Substitutions in a nanobody against acetylacetone-cleaving enzyme

The starting design is a 116-residue nanobody (VHH) with no reliable placement on its target, the acetylacetone-cleaving enzyme from Sphingomonadaceae. All structures and outcomes here come from computer prediction, and none has been tested experimentally.

Target sequence, possibly one domain of the enzyme: MEIVPELLTTPADIGWSNLVEGIDFKLFFASKETGRWTVLLRCQPGSFFPRHRHLGAGEYYVVKGKMEYRMGVALEGTYGYEPLDVIHEHTAFPEYTELYFTNHGPVVFLDDENNVVSILDHSLLTELSNG

Starting nanobody: EVQLVESGGGLVQAGGSLRLFCAASGFTVSSYYMAWLRQAPGKRREWVALIDPEGRIFYADSVKDRFTISRDNAKNTVSLQMNSLKPEDTAIYFCARIDHLLSALWGQGTQVTVSS

Predicted starting complex, target first:
């Protein structure tokens, strides 16, 4: 049986893990079977995600702070949906931000020449959480 | 030594088909994200298809339903079947091994030219 069980998770019981400089996460859910993952992000002022592409739809909710990207400014209390195959040139956090984020597939980071630099997915988040 | 070698490119008429191959050495293809990307003259590189270690497959919208990525673990190869080719598919096609937050490994590429 490879079905992920029903779970109830208290965020205080999950430690922060570093994803990149200035951005940490708590892993709430990761499914090897579906590639779906859910995190709470903690983003320091001035941090950002560089150019990236979503290979699965994403959904977010801004718990605190704000996020700036191609759609504009997502303030505290904003819900957003990011469809398949969208490219974000730059996603910035000008102030301390906590973001609930669910993805239905990997996020591919790109350089200025559109070379694939790295992939963020369920397995990487699991590895970083354990380590 | 870790290497990727693409082959199977060529000249084909619009509406035709072509199959690309990527032979990997020095690592096991099933342990990594493997991808096909392409670059047309004067344009930035774009991803085409990707297969993860669990066999989950992703396609760019522009090639969905026309291209098929597959992996042969016994031969340690990745291939791209390209059907219903259009002049817009003309590009150098690259095979890539993609690591998580680290640099990717690339092949030298194989040219595909689709004539009208």
């Amino acid at each position: 049986m490879e079905i992920v069980p029903e779970l109830l998770t208290t965020p205080a019981d999950i430690g922060w893990s570093n994803l990149v400089e200035g951005i940490d996460f708590k892993l709430f859910f990761a499914s090897k079977e579906t590639g779906r993952w859910t995190v709470l992000l903690r983003c320091q002022p001035g941090s950002f995600f560089p150019r990236h592409r979503h290979l699965g739809a994403g959904e977010y909710y801004v718990v605190k702070g704000k996020m700036e990207y191609r759609m504009g400014v997502a303030l505290e209390g904003t819900y957003g949906y990011e469809p398949l195959d969208v490219i974000h040139e730059h996603t910035a956090f000008p102030e301390y931000t906590e973001l609930y984020f669910t993805n239905h597939g990997p996020v591919v980071f790109l350089d200025d020449e559109n070379n694939v630099v790295s992939i963020l997915d369920h397995s990487l988040l699991t590895e970083l959480s354990n380590g | 030594e870790v290497q990727l070698v693409e082959s199977g490119g060529g000249l084909v008429q619009a509406g035709g088909s072509l199959r690309l191959f990527c032979a990997a050495s020095g690592f096991t293809v099933s342990s990594y994200y493997m991808a096909w990307l392409r670059q047309a003259p004067g344009k930035r590189r774009e991803w085409v298809a990707l297969i993860d270690p669990e066999g989950r497959i992703f396609y760019a919208d522009s090639v969905k339903d026309r291209f098929t990525i597959s992996r042969d673990n016994a031969k340690n190869t990745v291939s791209l079947q390209m059907n219903s080719l259009k002049p817009e598919d003309t590009a150098i096609y690259f095979c890539a091994r993609i690591d998580h937050l680290l640099s990717a490994l690339w092949g030298q590429g194989t040219q595909v030219t689709v004539s009208s």

Numbering runs sequentially along each chain and follows no antibody scheme. Substitutions are always in the binder, and each variant is compared with the parent sequence, meaning the best design up to that point.

S103I seems to hurt predicted binding. It replaces a small hydroxyl side chain in CDR3 with a branched hydrophobic one. Neither version settles on the target, so there are no dependable contacts to explain the difference.

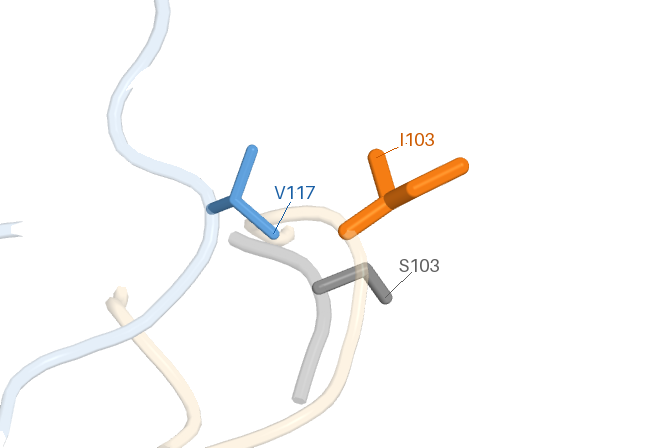
S103I near target Val117, with the old side chain in gray, the new one in orange and target residues in blue. Each close-up shows one of several predicted models, with close polar atoms joined by dashes; the text goes by what most predictions agree on, which may be fewer bonds.

If Y33S/R56Y/S103L is introduced, binding is predicted to weaken. This removes an aromatic ring from CDR1, puts one in place of a positive charge in CDR2, and makes CDR3 greasier. The placement stays uncertain, and the three effects cannot be separated.

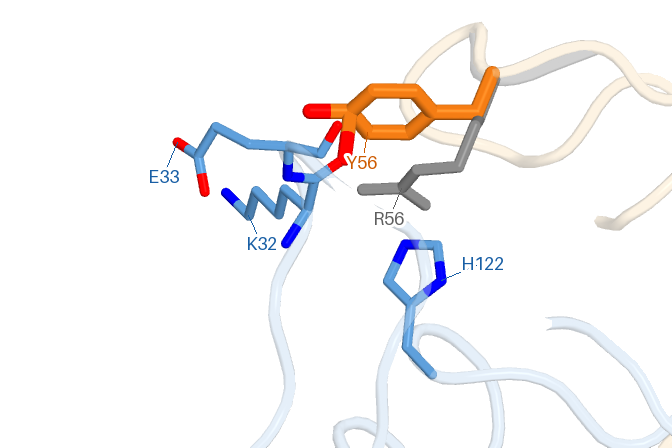
R56Y with target Lys32, Glu33 and His122, the old binder overlaid on the new pose.

E54V appears to impair modelled binding. An acidic side chain in CDR2 becomes a short hydrophobic one, but without a trustworthy pose I cannot tie the result to any interaction.

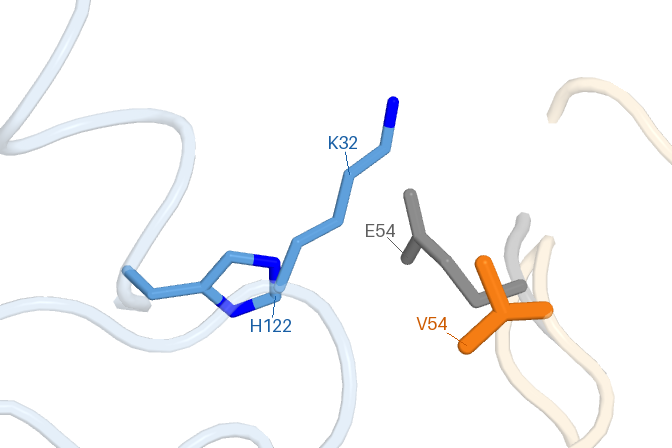
E54V with target Lys32 and His122.

E54S/R56A/I98M also seems to hurt predicted binding. Two long, charged CDR2 residues are trimmed, and a CDR3 isoleucine becomes a more flexible methionine. The binder still finds no definite position, so the cause is unclear.

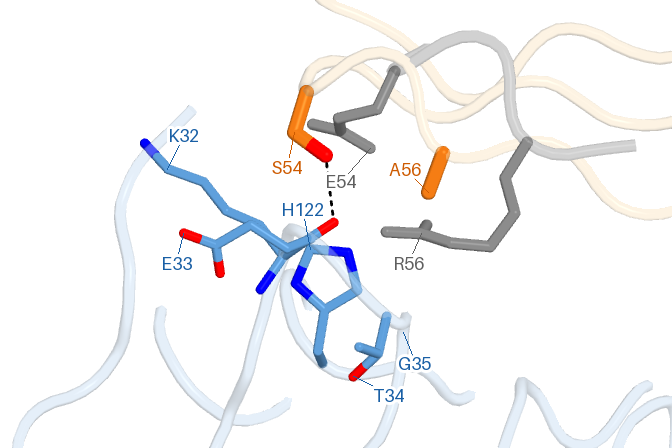
R56A and E54S with target Lys32, Glu33, Thr34, Gly35 and His122.

With E54D/D99L/L101F, binding is expected to weaken. The CDR2 acid is shortened, while CDR3 loses a charge and gains a ring. Again there is no settled interface to interpret, and the starting design remains the parent sequence.

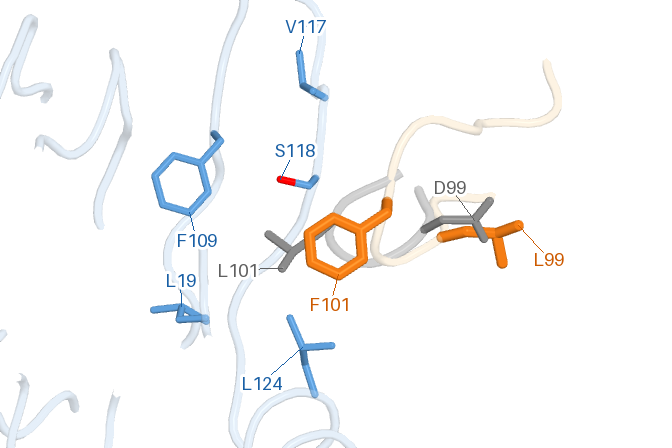
L101F and D99L with target Leu19, Phe109, Val117, Ser118 and Leu124.

R56I appears to improve predicted binding. The nanobody now takes a defined position, with Ile56 of CDR2 resting against the target loop formed by Lys32, Glu33 and Thr34. Lysine and glutamate have hydrocarbon stems and threonine has a methyl group, so even this polar loop offers some nonpolar surface. A compact, fairly rigid isoleucine plausibly fits it better than a long, mobile arginine. R56I joins the parent sequence.

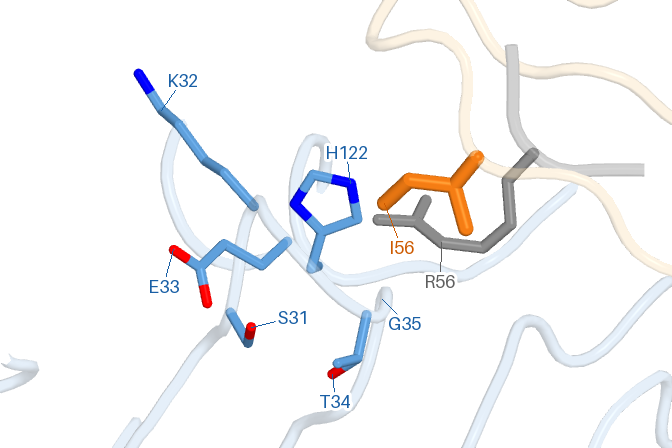
R56I with target Ser31, Lys32, Glu33, Thr34, Gly35 and His122.

E54D/I56R/F58Y, all in CDR2, seems to hurt modelled binding. Glu54 only brushes target Lys32 and His122, whereas Asp54 forms a salt bridge with Lys32. Arg56 hydrogen bonds to the backbone of the target's Lys32 to Thr34 loop, but keeps close packing only with Thr34. Tyr58 retains the contacts of Phe58 with target Leu55 and Pro106 and loses Gly105. Nearby, binder Asp52 loses both its hydrogen bond to target His122 and an unfavorable approach to Asp121. Polar bonds must pay for the water they displace, so the new ones may not make up for the lost packing, though no single substitution can be blamed.

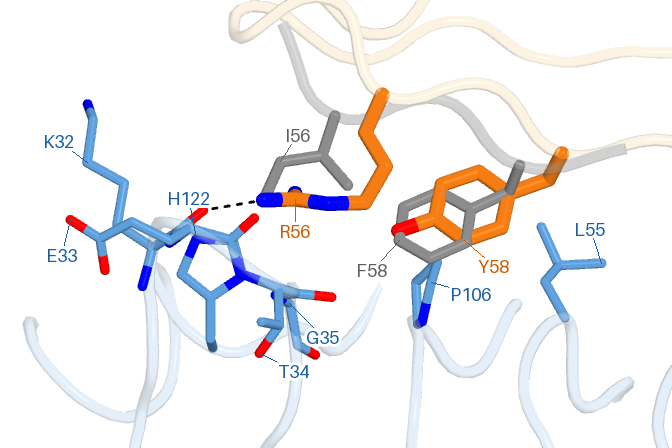
I56R and F58Y with target Lys32, Glu33, Thr34, Leu55 and Pro106.

If H100E is introduced, binding is predicted to weaken sharply. In the parent sequence, His100 of CDR3 nestles against target Ile119, Ser123 and Leu124, where a strand leads into a helix, and hydrogen bonds to Asp121. With glutamate, the defined pose disappears. The likely reason is that it removes the ring and offers a negative charge to an aspartate that needs a hydrogen bond donor.

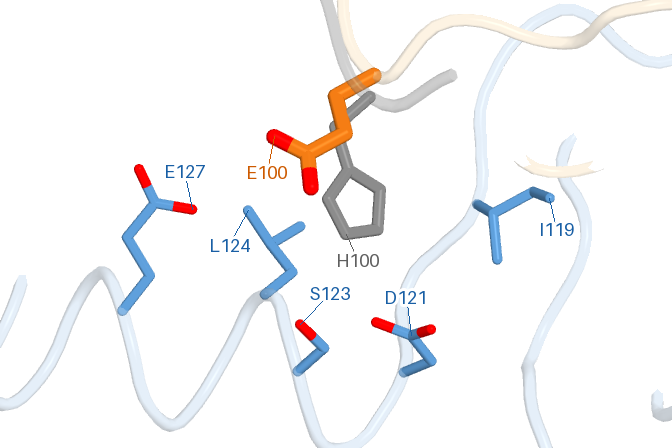
H100E with target Ile119, Asp121, Ser123, Leu124 and Glu127.

L50I appears to impair predicted binding severely. Leu50 in CDR2 only grazes target Leu55 and Ile119, yet its isomer leaves the binder without a reliable placement. Such light contacts do not explain so large an effect. Branching closer to the backbone might disturb neighboring binder residues, but that is a guess.

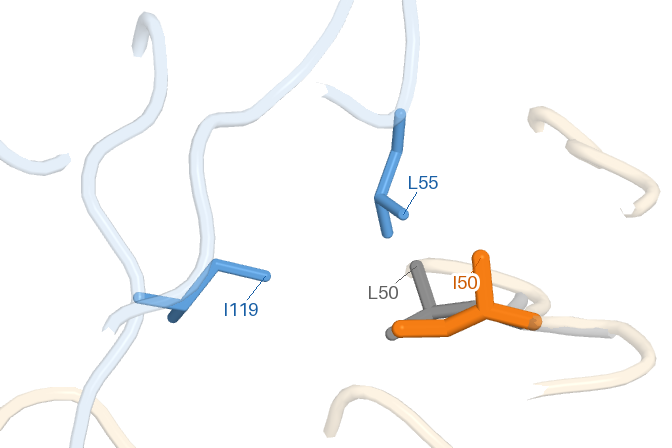
L50I with target Leu55 and Ile119.

Y33G/I98Q/A104S seems to hurt predicted binding badly. Tyr33 in CDR1 lies against target Ile119 and Asp121 and hydrogen bonds to the latter. In CDR3, Ile98 leans on target Val116, which Ala104 touches lightly. The variant deletes the ring, makes both partners of Val116 polar, and no longer docks convincingly. Loss of hydrophobic cover is a reasonable explanation, although the share of each substitution is unknown.

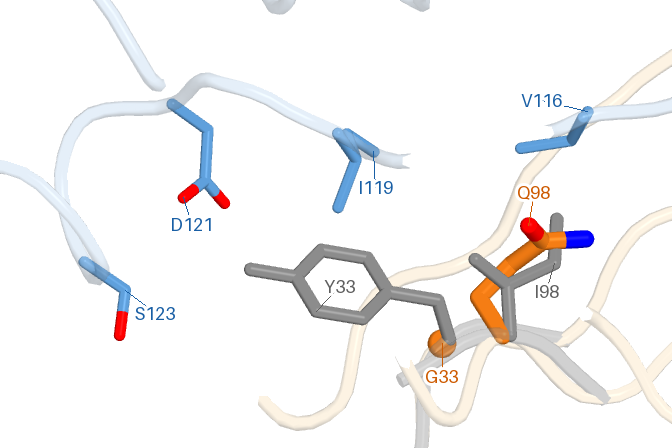
I98Q and Y33G with target Val116, Ile119, Asp121 and Ser123, the variant overlaid on the earlier design's pose.

With F58M, binding is expected to become much weaker. Phe58 in CDR2 sits against target Leu55, Gly105 and Pro106, and methionine fails to hold the pose. Glycine and proline make a good resting surface for a flat ring, so shape and rigidity probably matter here as well as hydrophobicity.

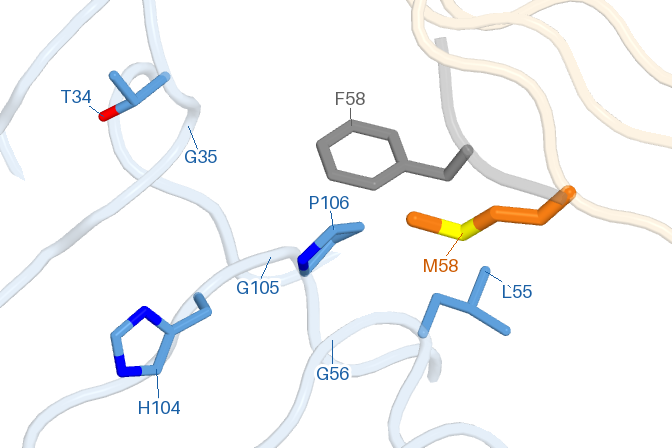
F58M with target Leu55, His104, Gly105 and Pro106.

I56Q appears to impair modelled binding greatly. The fit of Ile56 against target Lys32, Glu33 and Thr34 is lost along with any dependable pose. Glutamine is uncharged, which suggests that isoleucine contributes through its own packing and does more than remove the original arginine's charge.

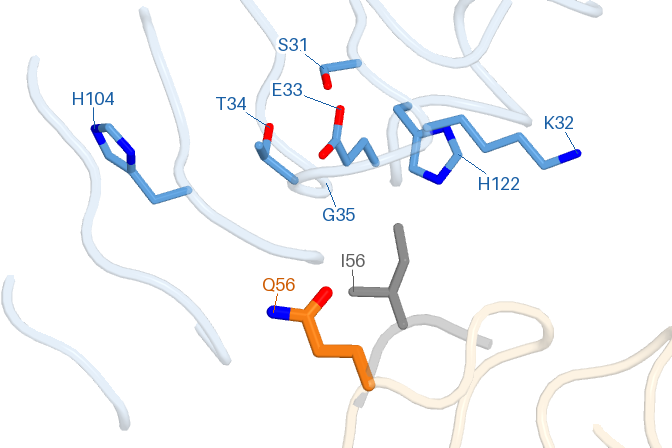
I56Q with target Lys32, Glu33, Thr34, His104 and His122.

Y33F/E54D/L102G seems to help predicted binding a great deal. Phe33 keeps the ring against target Ile119 and Asp121 while giving up the hydroxyl's hydrogen bond. Asp54 hydrogen bonds to target His122, which Glu54 only skims, and binder Asp52 loses its bond to that histidine. In CDR3, Leu102 has no consistent target contact, whereas Gly102 comes lightly against Val116, Val117 and Ser118.

Binder His100 also gains a backbone-to-backbone hydrogen bond with target Ile119 and a hydrogen bond to Ser123, while framework Arg44 and Arg45 lose their contacts with target Asn114. My reading is that a small, flexible glycine lets CDR3 settle closer to the target strand, but none of these substitutions is tested alone, and E54D also occurs in two variants that fare worse. All three enter the parent sequence.

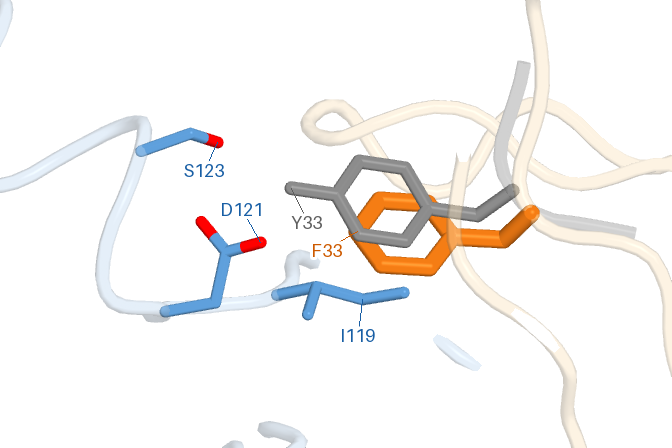
Y33F with target Ile119, Asp121 and Ser123.

If Y59R is introduced, binding is predicted to improve. At this CDR2 position, tyrosine and arginine both make only glancing contact with target Leu84, so the contacts do not account for the gain. The target is acidic overall, and added positive charge may help at a distance. Y59R is carried forward.

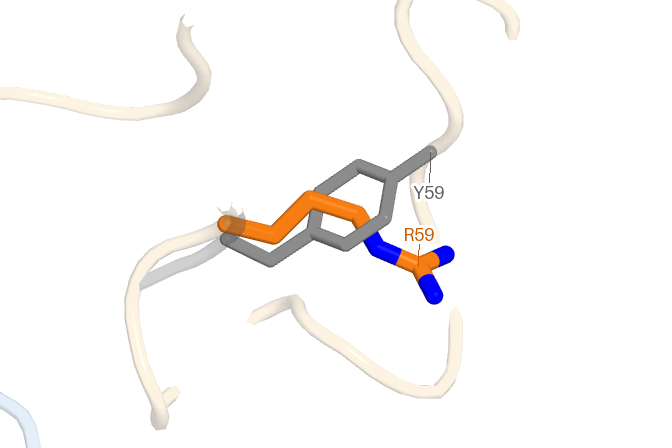
Y59R, with no target residue close enough to be drawn.

I56L/I98V/G102N appears to impair predicted binding heavily. Leu56 keeps target Glu33 and Thr34 but loses Lys32. Val98 keeps Val116 and adds Ile119, while Asn102 retains only a faint contact with Val117, and binder His100 stops packing against target Asp121. New contacts form between binder Arg45 and target Asn114, binder Leu50 and target Leu55, and binder Trp106 and target Asn115. They seem not to offset the looser fit around positions 56, 100 and 102, though the individual effects are unresolved. The parent sequence stays unchanged.

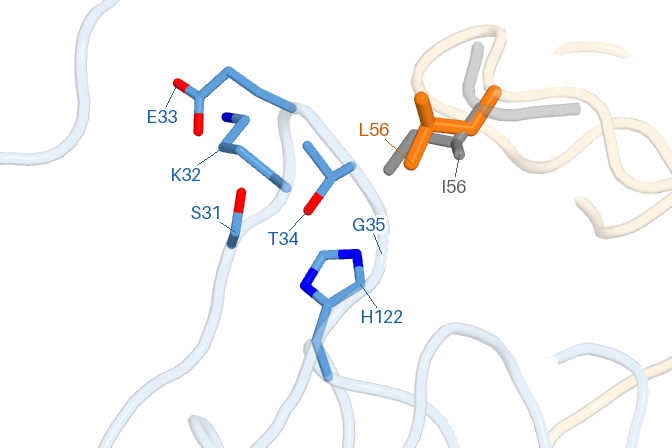
I56L with target Ser31, Lys32, Glu33, Thr34, Gly35 and His122.

The best design overall is the starting nanobody with Y33F/E54D/R56I/Y59R/L102G. It has a confidently modelled interface and far better predicted binding than the start.

Final nanobody: EVQLVESGGGLVQAGGSLRLFCAASGFTVSSYFMAWLRQAPGKRREWVALIDPDGIIFRADSVKDRFTISRDNAKNTVSLQMNSLKPEDTAIYFCARIDHLGSALWGQGTQVTVSS

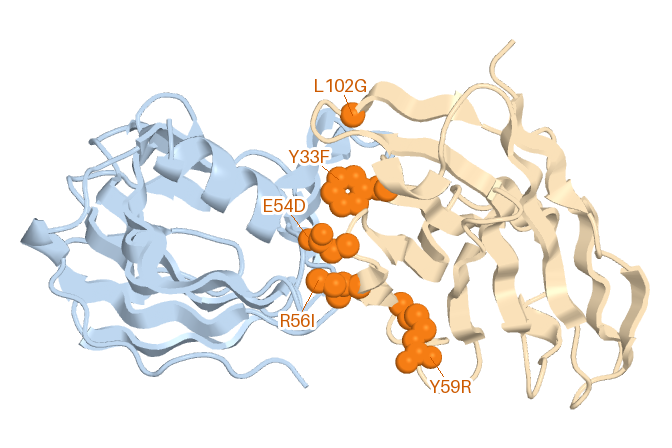
The whole final complex, with the target in pale blue, the binder in pale orange and side chains that differ from the start as orange spheres.

For this target, the predictions favor isoleucine at binder position 56 against the target's Lys32 to Thr34 loop, phenylalanine at 58 over Gly105 and Pro106, and histidine at 100, packed against Ile119, Asp121 and Leu124 and hydrogen bonded along that stretch. They also favor keeping Leu50 and including Arg59, for less clear reasons. Support for a ring at 33 over target Ile119, a hydrophobic residue at 98 on Val116, a short acid at 54 by His122 and glycine at 102 comes only from combined substitutions.

The framework contributes too, with Trp47 against target Arg53, Leu55 and Asp85, and Asp61 beside Leu84 and Asp85. Like charges remain close between binder Asp52 and target Asp121, and between binder Arg44 and target Arg51, but relieving them by substitution is untested. The predictions argue against an acid at 100, long polar side chains at 56 and a flexible chain in place of the ring at 58, and against assuming that a swap as mild as leucine to isoleucine is safe.